The target is the YgiT-type zinc finger from Caldicellulosiruptor, and the binder is a nanobody; residues are numbered sequentially along each chain.

Target sequence: MDCVLCKSQLIHGEVNHIVDTESQIVIIKNVPAMICHQCGEYYLDNETAIKIEKLVDELLKNKTEITIANYTEIAA
Starting nanobody sequence: QVQLQESGGGLVEAGGSLRLSCLGSGLSPLLQMLGWFRQAPGKEREFVASIRLYEGSTNYADSVKGRFTISRDNAKNTVYLQMSSLKPEDTAVYYCAGVEGMEWSVWGQGTQVTVSS

Backbone model:
């Protein structure tokens, strides 16, 4: 799989995925991703993207300004 | 279904400015990045700029660095391309596109930008 920006080969790894809204910041740690070490971009597969959206939607309900969660704890 | 609709194209004199908009509807959880491509007649479509939807980080083609700015309005589900110091070489159809998974999977219909000398 090649990076959509720079065409370098992607490598499997984990990233901190950040969602910054007007009033809240959510950081999800240890998210599995394909990473381009050439340009630093990363890409989530479809299954991971769906799980992240659901987790972020739930965390945003808490009205906390900053929330940090671990991706592996989502599956629990 | 994600749908992207561009607007803001037109005719502008060299050295001028123009702001393109890309309105997203039917947004999906799979969408990670939005960006702009352009295609001049007889040429291949080329990358212009991108923004990661959640983090907001940006990337630019070398040919537009310092002149173009991509941004996003989270409340309006809209991505903008602010173009400044326009050159005749910037004349093209500009397309908004989105990344799902590891590919540019969603495309708008395009908006014409013409820069007169």
């Amino acid at each position: 799989m090649d990076c959509v920006l720079c065409k370098s080969q992607l490598i499997h790894g984990e990233v901190n995925h950040i969602v910054d809204t007007e009033s809240q910041i959510v950081i999800i740690k240890n998210v599995p991703a394909m990473i381009c070490h050439q340009c630093g971009e990363y890409y989530l597969d479809n299954e991971t993207a769906i799980k992240i959206e659901k987790l972020v939607d739930e965390l945003l309900k808490n009205k906390t300004e900053i929330t940090i969660a671990n991706y592996t704890e989502i599956a629990a | 279904q994600v749908q992207l609709q561009e607007s803001g194209g037109g005719l502008v004199e060299a050295g001028g400015s123009l702001r393109l908009s890309c309105l997203g509807s039917g947004l999906s959880p799979l969408l990670q990045m939005l960006g702009w491509f352009r295609q001049a007649p007889g040429k291949e479509r080329e990358f212009v700029a991108s923004i990661r939807l959640y983090e907001g980080s940006t990337n630019y083609a070398d040919s537009v660095k310092g002149r173009f700015t991509i941004s996003r309005d989270n409340a309006k589900n809209t991505v903008y391309l602010q173009m400044s110091s326009l050159k005749p070489e910037d004349t093209a159809v500009y397309y908004c596109a989105g990344v799902e998974g590891m590919e540019w999977s969603v495309w708008g219909q395009g908006t014409q930008v013409t820069v007169s000398s």

All structures and binding outcomes discussed here are computed by models; none has been measured.

Client: What does the first substitution, glutamic acid 55 to glutamine in CDR2, do?

Consultant: It comes out ahead in the prediction and becomes the parent sequence. Glu55 meets the target's Ile18 through a backbone-to-backbone hydrogen bond. Gln55 instead uses its side chain to bond to the Ile18 backbone, and the binder's Ser57 gains a hydrogen bond to target Glu41. Glutamine stays polar but sheds the negative charge, which probably suits a surface that carries Asp20 and Glu41.

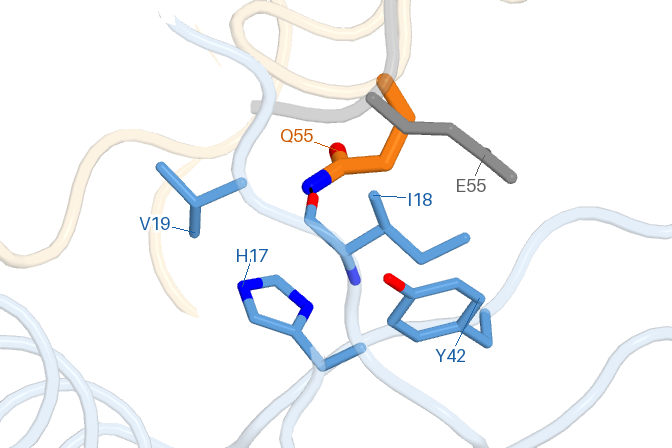
Glutamic acid 55 to glutamine, with the old side chain in gray, the new one in orange and target residues His17, Ile18, Val19 and Tyr42 in blue. Each close-up shows one of several predicted models, with close polar atoms joined by dashes; some don't hold up in repeat predictions, and the text doesn't count them.

Client: The next step changes two CDR2 residues: glutamine 55 to leucine and asparagine 59 to leucine. How does the pair fare?

Consultant: It is predicted to diminish binding, so the parent sequence stays. Leu55 rests against target Ile18 but loses the hydrogen bond to its backbone. Asn59 touches Leu5 and bonds to Glu41; Leu59 keeps only the Leu5 contact. Ser57 also loses its bond to Glu41. Leucine cannot hydrogen-bond through its side chain, a likely handicap at both positions, though the pair doesn't show which matters more.

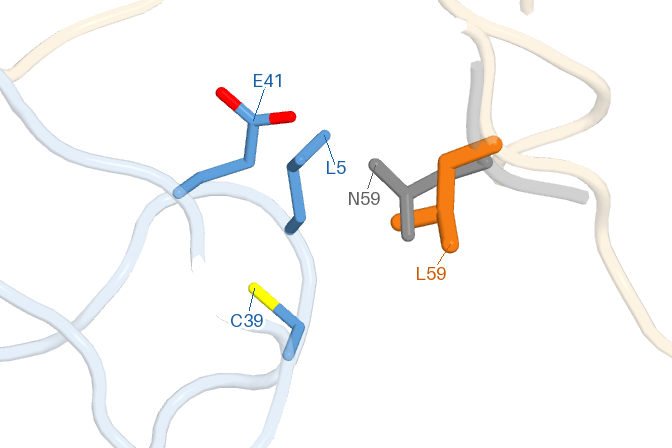
Asparagine 59 to leucine, near target residues Leu5, Cys39 and Glu41.

Client: What about glutamic acid 103 to methionine, in CDR3?

Consultant: The calculation sees practically no difference, and the substitution is not carried forward. Glu103 only grazes target Val4, and so does Met103. With so little contact either way, a change from charged to greasy probably has little to act on.

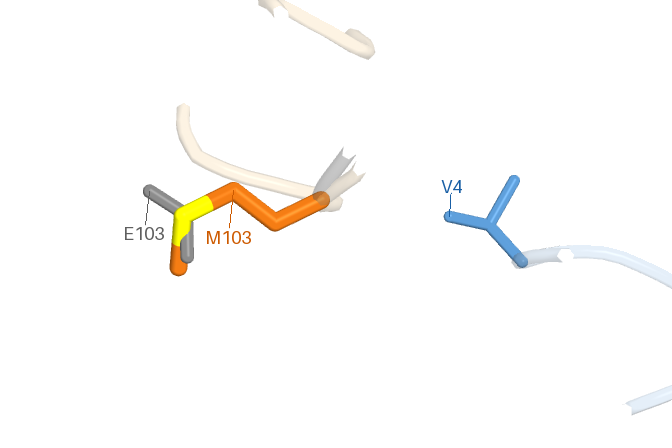
Glutamic acid 103 to methionine, near target residue Val4.

Client: Now serine 57 to isoleucine in CDR2, together with methionine 102 to leucine in CDR3?

Consultant: The pair is disfavored by the calculation, and the parent sequence holds. Ser57 hydrogen-bonds to Glu41, whereas Ile57 merely brushes it. Met102 reaches Met1, Leu10, Met34, Tyr43 and Asp45 on the target; Leu102 keeps Met1, Leu10 and Tyr43. The lost polar bond and the reduced reach could each contribute, and nothing here separates them.

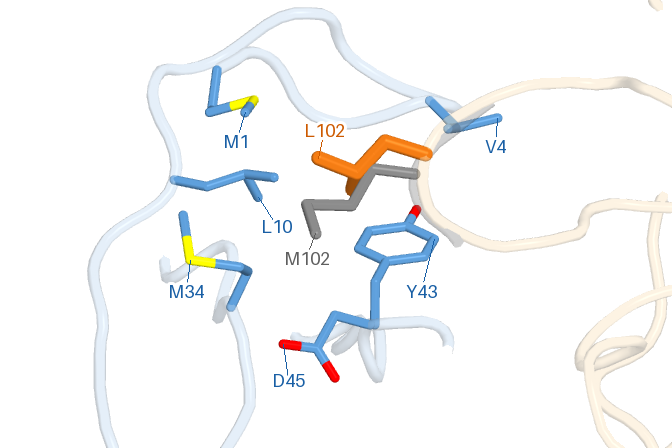
Methionine 102 to leucine, near target residues Met1, Val4, Leu10, Met34, Tyr43 and Asp45.

Client: The following step stays in CDR2, with arginine 52 to lysine and tyrosine 54 to threonine. What is the result?

Consultant: It comes out behind in the prediction and is dropped. Lys52 preserves Arg52's salt bridge with target Glu41 and its bond to the Tyr42 backbone, but not the contact with the Tyr42 side chain. Thr54 touches His17 and Val19, yet the backbone pairing that Tyr54 has with Asp20 disappears. Ser57 and Asn59 both lose their bonds to Glu41. The positive charge alone is apparently not enough to offset these losses.

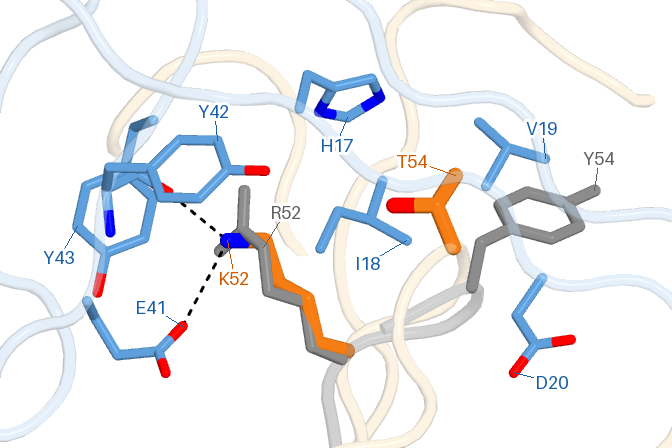
Arginine 52 to lysine and tyrosine 54 to threonine, near target residues His17, Ile18, Val19, Asp20, Glu41, Tyr42 and Tyr43.

Client: Does leucine 30 to valine in CDR1, with tyrosine 54 to asparagine in CDR2, do any better?

Consultant: Yes, this pair is predicted to boost binding, and both substitutions enter the parent sequence. Val30 keeps Leu30's contacts with Asn46 and Ile50 and adds Ala49. Asn54 retains the backbone pairing with Asp20, touches His17 and Val19, and gains hydrogen bonds to the Ile18 backbone and to Tyr42. Gln55 and Ser57 lose their hydrogen bonds in exchange. A compact polar residue at 54 plausibly helps, but the valine may share the credit.

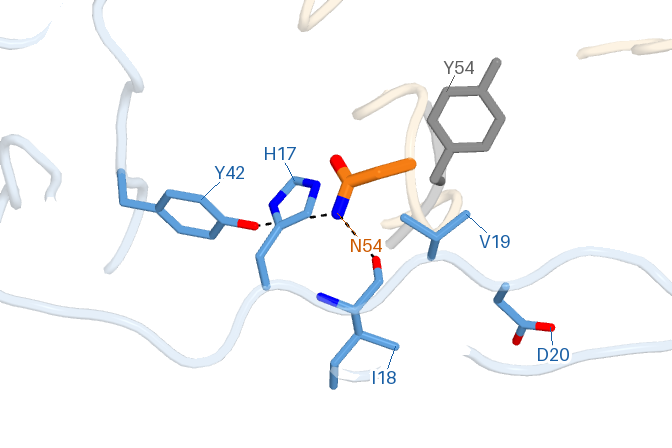
Tyrosine 54 to asparagine, near target residues His17, Ile18, Val19, Asp20 and Tyr42.

Client: And proline 29 to valine in CDR1, combined with arginine 52 to leucine in CDR2?

Consultant: The outcome is a large drop in predicted binding, and the parent sequence stays. Pro29 lies against Ile50 and Glu53 on the target, while Arg52 holds Glu41 by a salt bridge and also engages Tyr42. With both replaced, the model finds no reliable placement for the binder, so there are no new contacts to compare. Leucine has no charge to offer Glu41, which is a likely part of the problem, but the valine isn't cleared.

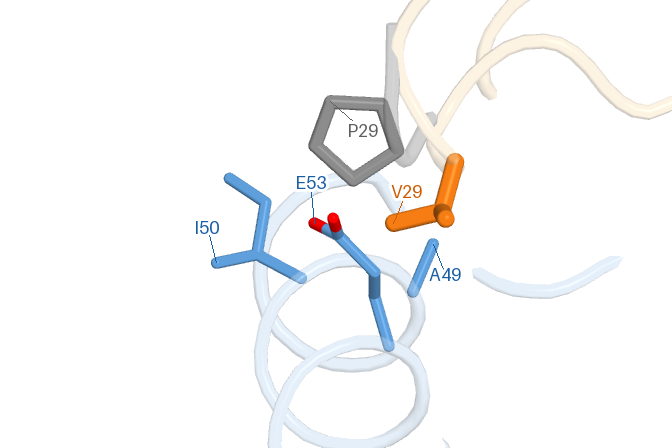
Proline 29 to valine, near target residues Ala49, Ile50 and Glu53.

Client: What follows from asparagine 54 to threonine plus glutamine 55 to histidine, both in CDR2?

Consultant: The pair is predicted to destabilize the complex and is not kept. Thr54 reproduces most of Asn54's contacts, missing only the hydrogen bond to Tyr42. His55 even gains contact with Ile18, including a bond to its backbone, where Gln55 had only grazed the area. The lost Tyr42 bond may count, but the contacts as a whole don't account for the decline.

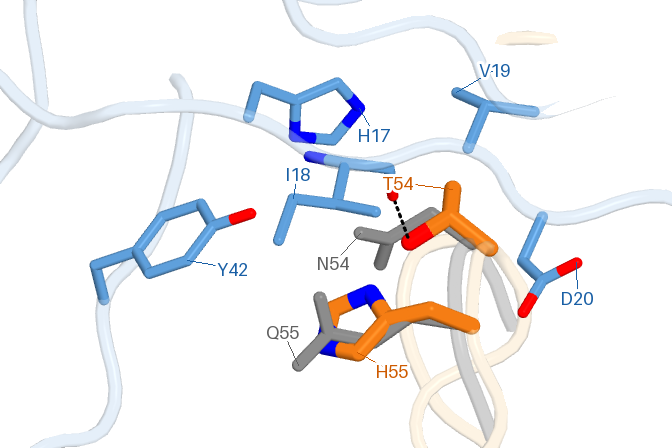
Asparagine 54 to threonine and glutamine 55 to histidine, near target residues His17, Ile18, Val19, Asp20 and Tyr42.

Client: Next is a single substitution, serine 57 to asparagine in CDR2. Where does it land?

Consultant: It comes out behind, leaving the parent sequence unchanged. Both Ser57 and Asn57 only skim Glu41. The visible change is next door: Asn54 loses its contact with His17, its bond to the Ile18 backbone and its pairing with Asp20, while Gln55 regains a bond to the Ile18 backbone. Perhaps the bulkier asparagine disturbs its neighbor.

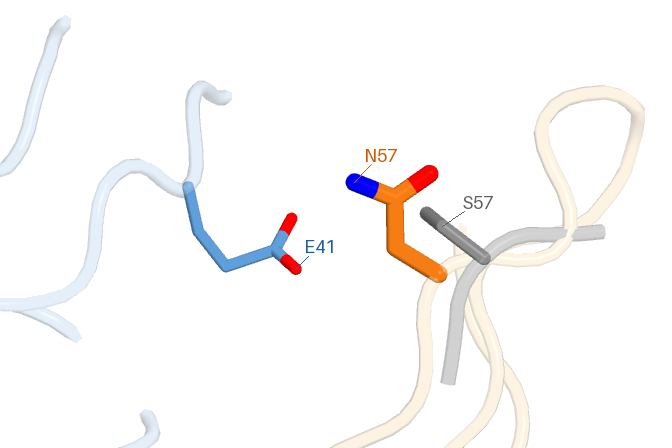
Serine 57 to asparagine, near target residue Glu41.

Client: How about asparagine 54 to histidine in CDR2 with tryptophan 104 to methionine in CDR3?

Consultant: Predicted binding falls sharply, and neither substitution is retained. His54 makes only glancing contact with Ile18, Val19 and Asp20, without Asn54's hydrogen bonds. Met104 still touches target Val4 but loses Trp104's hydrogen bond to the Val4 backbone, since methionine's side chain lacks tryptophan's N–H group. Gln55 picks up bonds to His17 and the Ile18 backbone, apparently too little to compensate. The two losses can't be weighed separately.

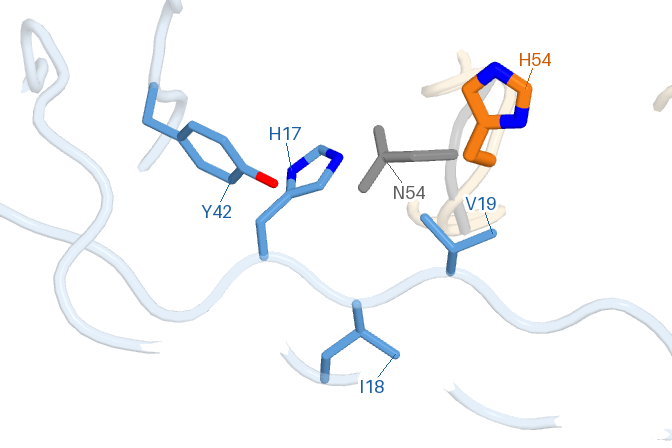
Asparagine 54 to histidine, near target residues His17, Ile18, Val19 and Tyr42.

Client: Then asparagine 54 to serine and serine 57 to threonine, again in CDR2?

Consultant: This pair is favored by the calculation and becomes part of the parent sequence. Ser54 keeps the bond to the Ile18 backbone, the pairing with Asp20 and the contact with Val19, but gives up His17 and the bond to Tyr42. Thr57, like Ser57, just skims Glu41. Elsewhere, Gln55 now touches Ile18 and Trp104 touches Leu5. The contacts don't clearly explain the gain, nor which substitution earns it.

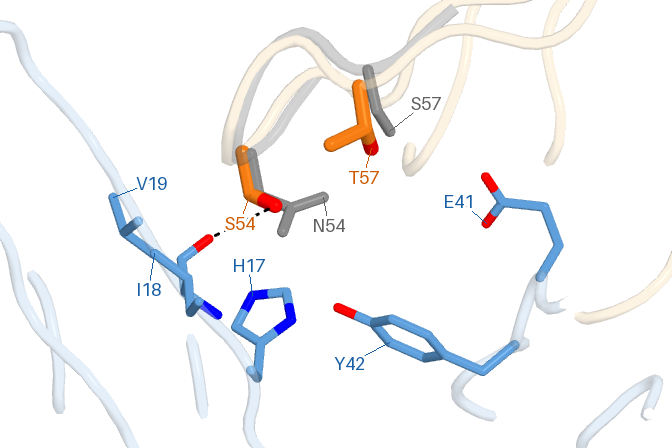
Asparagine 54 to serine and serine 57 to threonine, near target residues His17, Ile18, Val19, Glu41 and Tyr42.

Client: What do two added positive charges do: proline 29 to arginine in CDR1 and asparagine 59 to lysine in CDR2?

Consultant: The prediction is essentially level, so the parent sequence remains. Arg29 forms a salt bridge with target Glu53 but sits close to Lys54, which is also positive. Lys59 replaces Asn59's hydrogen bond to Glu41 with a salt bridge, keeps Leu5 and adds Cys39. The repulsion from Lys54 may offset some of the benefit, but the contacts alone don't settle it.

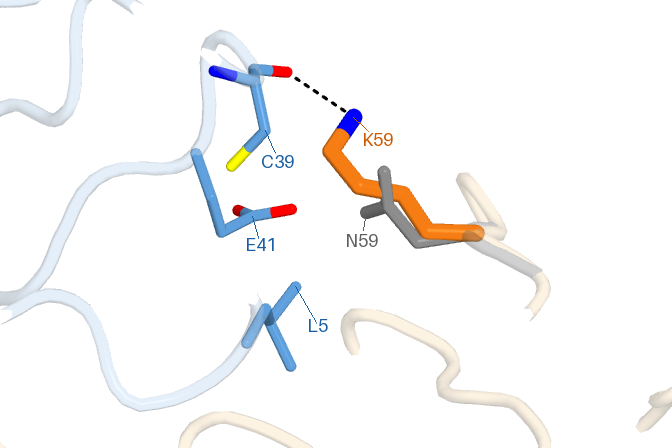
Asparagine 59 to lysine, near target residues Leu5, Cys39 and Glu41.

Client: Is there something to learn from methionine 33 to tryptophan in CDR1 with glutamic acid 100 to glutamine in CDR3?

Consultant: The pair is strongly disfavored, and the parent sequence stands. Trp33 keeps Met33's contacts with Leu5 and Glu41 and adds Tyr43. Residue 100 only grazes target Asn46 in either form. Around them, however, Asn59 loses its bond to Glu41, Val99 its contact with Tyr43, and Trp104 its contact with Leu5. Tryptophan's bulk may push these neighbors out of place.

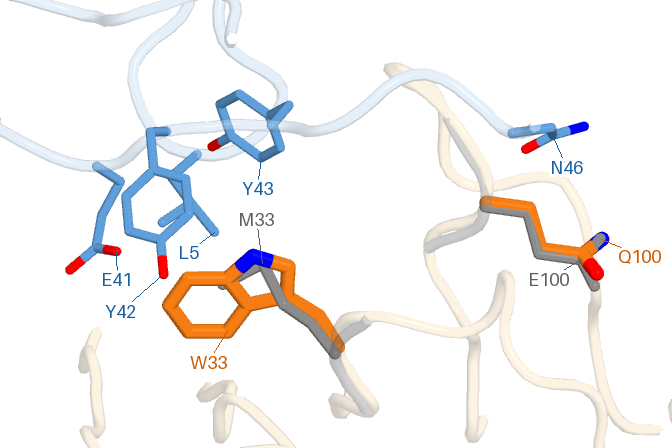
Methionine 33 to tryptophan and glutamic acid 100 to glutamine, near target residues Leu5, Glu41, Tyr42, Tyr43 and Asn46.

Client: And two other CDR1 substitutions, glutamine 32 to phenylalanine and methionine 33 to alanine?

Consultant: Predicted binding drops heavily, and both are discarded. Gln32 touches Tyr43 and Leu44 and hydrogen-bonds to the Leu44 backbone; Met33 covers Leu5 and Glu41. The altered binder has no trustworthy modelled position, so its contacts can't be read. Phenylalanine cannot replace the side-chain hydrogen bond and alanine is much smaller, so either could be at fault.

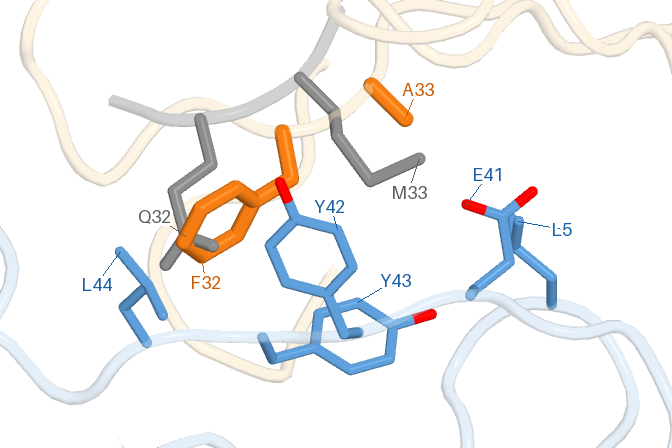
Glutamine 32 to phenylalanine and methionine 33 to alanine, near target residues Leu5, Glu41, Tyr42, Tyr43 and Leu44.

Client: Serine 54 to isoleucine, in CDR2, is tried alone. What happens?

Consultant: It is predicted to weaken binding greatly, and serine stays. Ile54 still touches Val19 but loses both the bond to the Ile18 backbone and the pairing with Asp20. Met33 also loses Glu41, and Arg52 loses its contact with the Tyr42 side chain. A greasy side chain that cannot hydrogen-bond seems a poor replacement here.

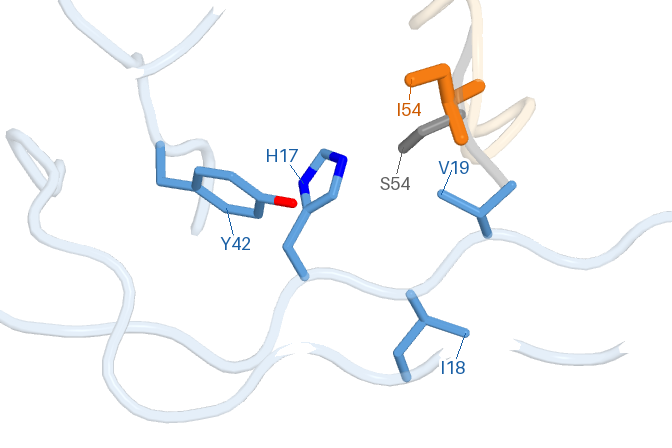
Serine 54 to isoleucine, near target residues His17, Ile18, Val19 and Tyr42.

Client: How does proline 29 to histidine fare alongside methionine 33 to aspartic acid, both in CDR1?

Consultant: The pair comes out behind and is not adopted. His29 adds a hydrogen bond to Glu53 while still touching it. Asp33, by contrast, loses Leu5 and Glu41 and only grazes Tyr43. A negative charge near Glu41 is probably unwelcome, though the pairing leaves histidine's own effect unknown.

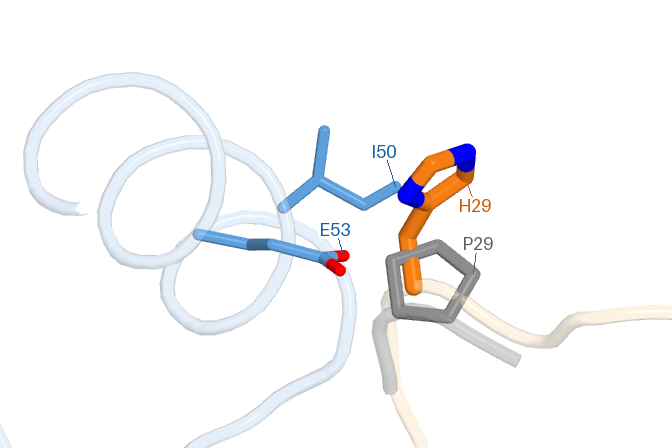
Proline 29 to histidine, near target residues Ile50 and Glu53.

Client: What of serine 54 to arginine and threonine 57 to glutamine in CDR2?

Consultant: The calculation marks this pair down severely, so the parent sequence is unchanged. Arg54 gains a salt bridge with Glu53 and keeps Val19, but loses the bond to the Ile18 backbone and the pairing with Asp20. Gln57 only skims Glu41, as Thr57 does. The new charge pair apparently doesn't repay the lost strand contacts, although glutamine may also contribute.

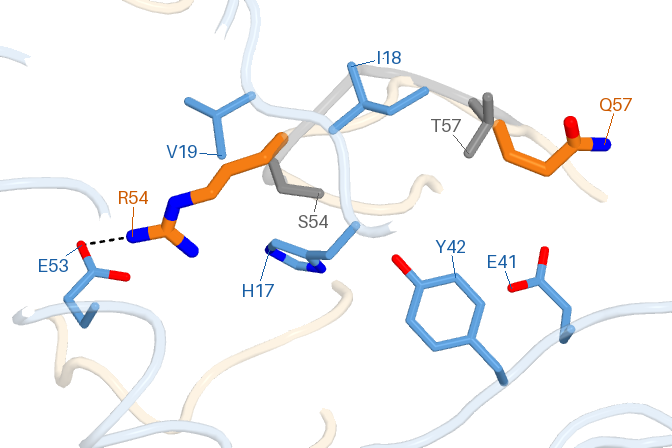
Serine 54 to arginine and threonine 57 to glutamine, near target residues His17, Ile18, Val19, Glu41, Tyr42 and Glu53.

Client: Finally, glutamic acid 100 to valine and glycine 101 to arginine, in CDR3?

Consultant: They are predicted to diminish binding, and neither is kept. Residue 100 grazes Asn46 before and after. Gly101 makes a hydrogen bond to Asn46 through its own backbone; Arg101 loses it and only skims Met1 and Asn46. Trp104 also loses Leu5. Arginine's bulk may be what disrupts the glycine's close approach.

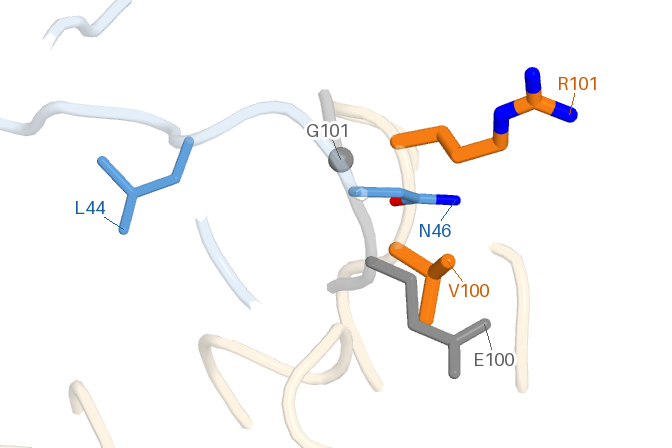
Glycine 101 to arginine and glutamic acid 100 to valine, near target residues Leu44 and Asn46.

Client: Which design is the overall best, and what does this target want from a binder?

Consultant: The best is the parent sequence left by the serine 54 and threonine 57 step. It differs from the start by Val30, Ser54, Gln55 and Thr57, and its predicted binding is far better.

Final nanobody sequence: QVQLQESGGGLVEAGGSLRLSCLGSGLSPVLQMLGWFRQAPGKEREFVASIRLSQGTTNYADSVKGRFTISRDNAKNTVYLQMSSLKPEDTAVYYCAGVEGMEWSVWGQGTQVTVSS

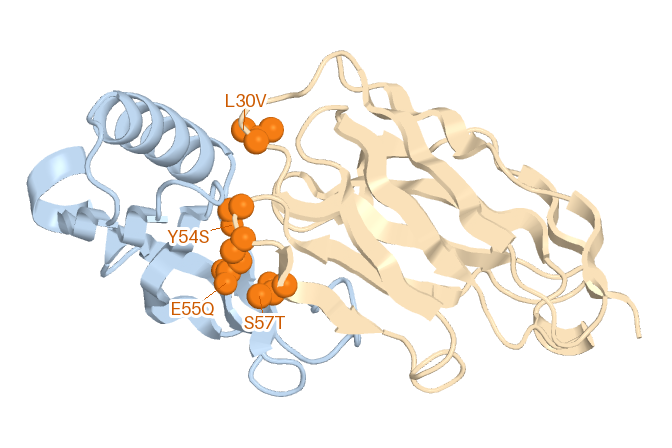
The whole final complex, with the target in pale blue, the binder in pale orange and the side chains that differ from the start as orange spheres.

The predictions favor a compact polar residue at 54, facing the Ile18–Asp20 strand. Serine and asparagine appear in winning pairs, while isoleucine fails alone and histidine and arginine fail in pairs. Threonine also trails in two pairs, so small and polar is not a guarantee. At 55, neutral glutamine is preferred to glutamic acid. At 57, asparagine is disfavored; threonine is accepted alongside Ser54.

Arg52 looks worth keeping for Glu41 and Tyr42, and Asn59 for Leu5 and Glu41, though lysine at 59 remains open. Met33 and Met102 fill greasy contacts, Gln32 and Trp104 combine contact with hydrogen bonds, and Gly101 sits close to Asn46. Every alternative tried at these five positions falls behind, but always in a pair, so their individual importance is less certain. Val30 suits the Asn46–Ile50 helix, again on paired evidence. What the predictions advise against is bulk or grease at 54, and trading established hydrogen bonds for a new charge contact without checking what is lost around it.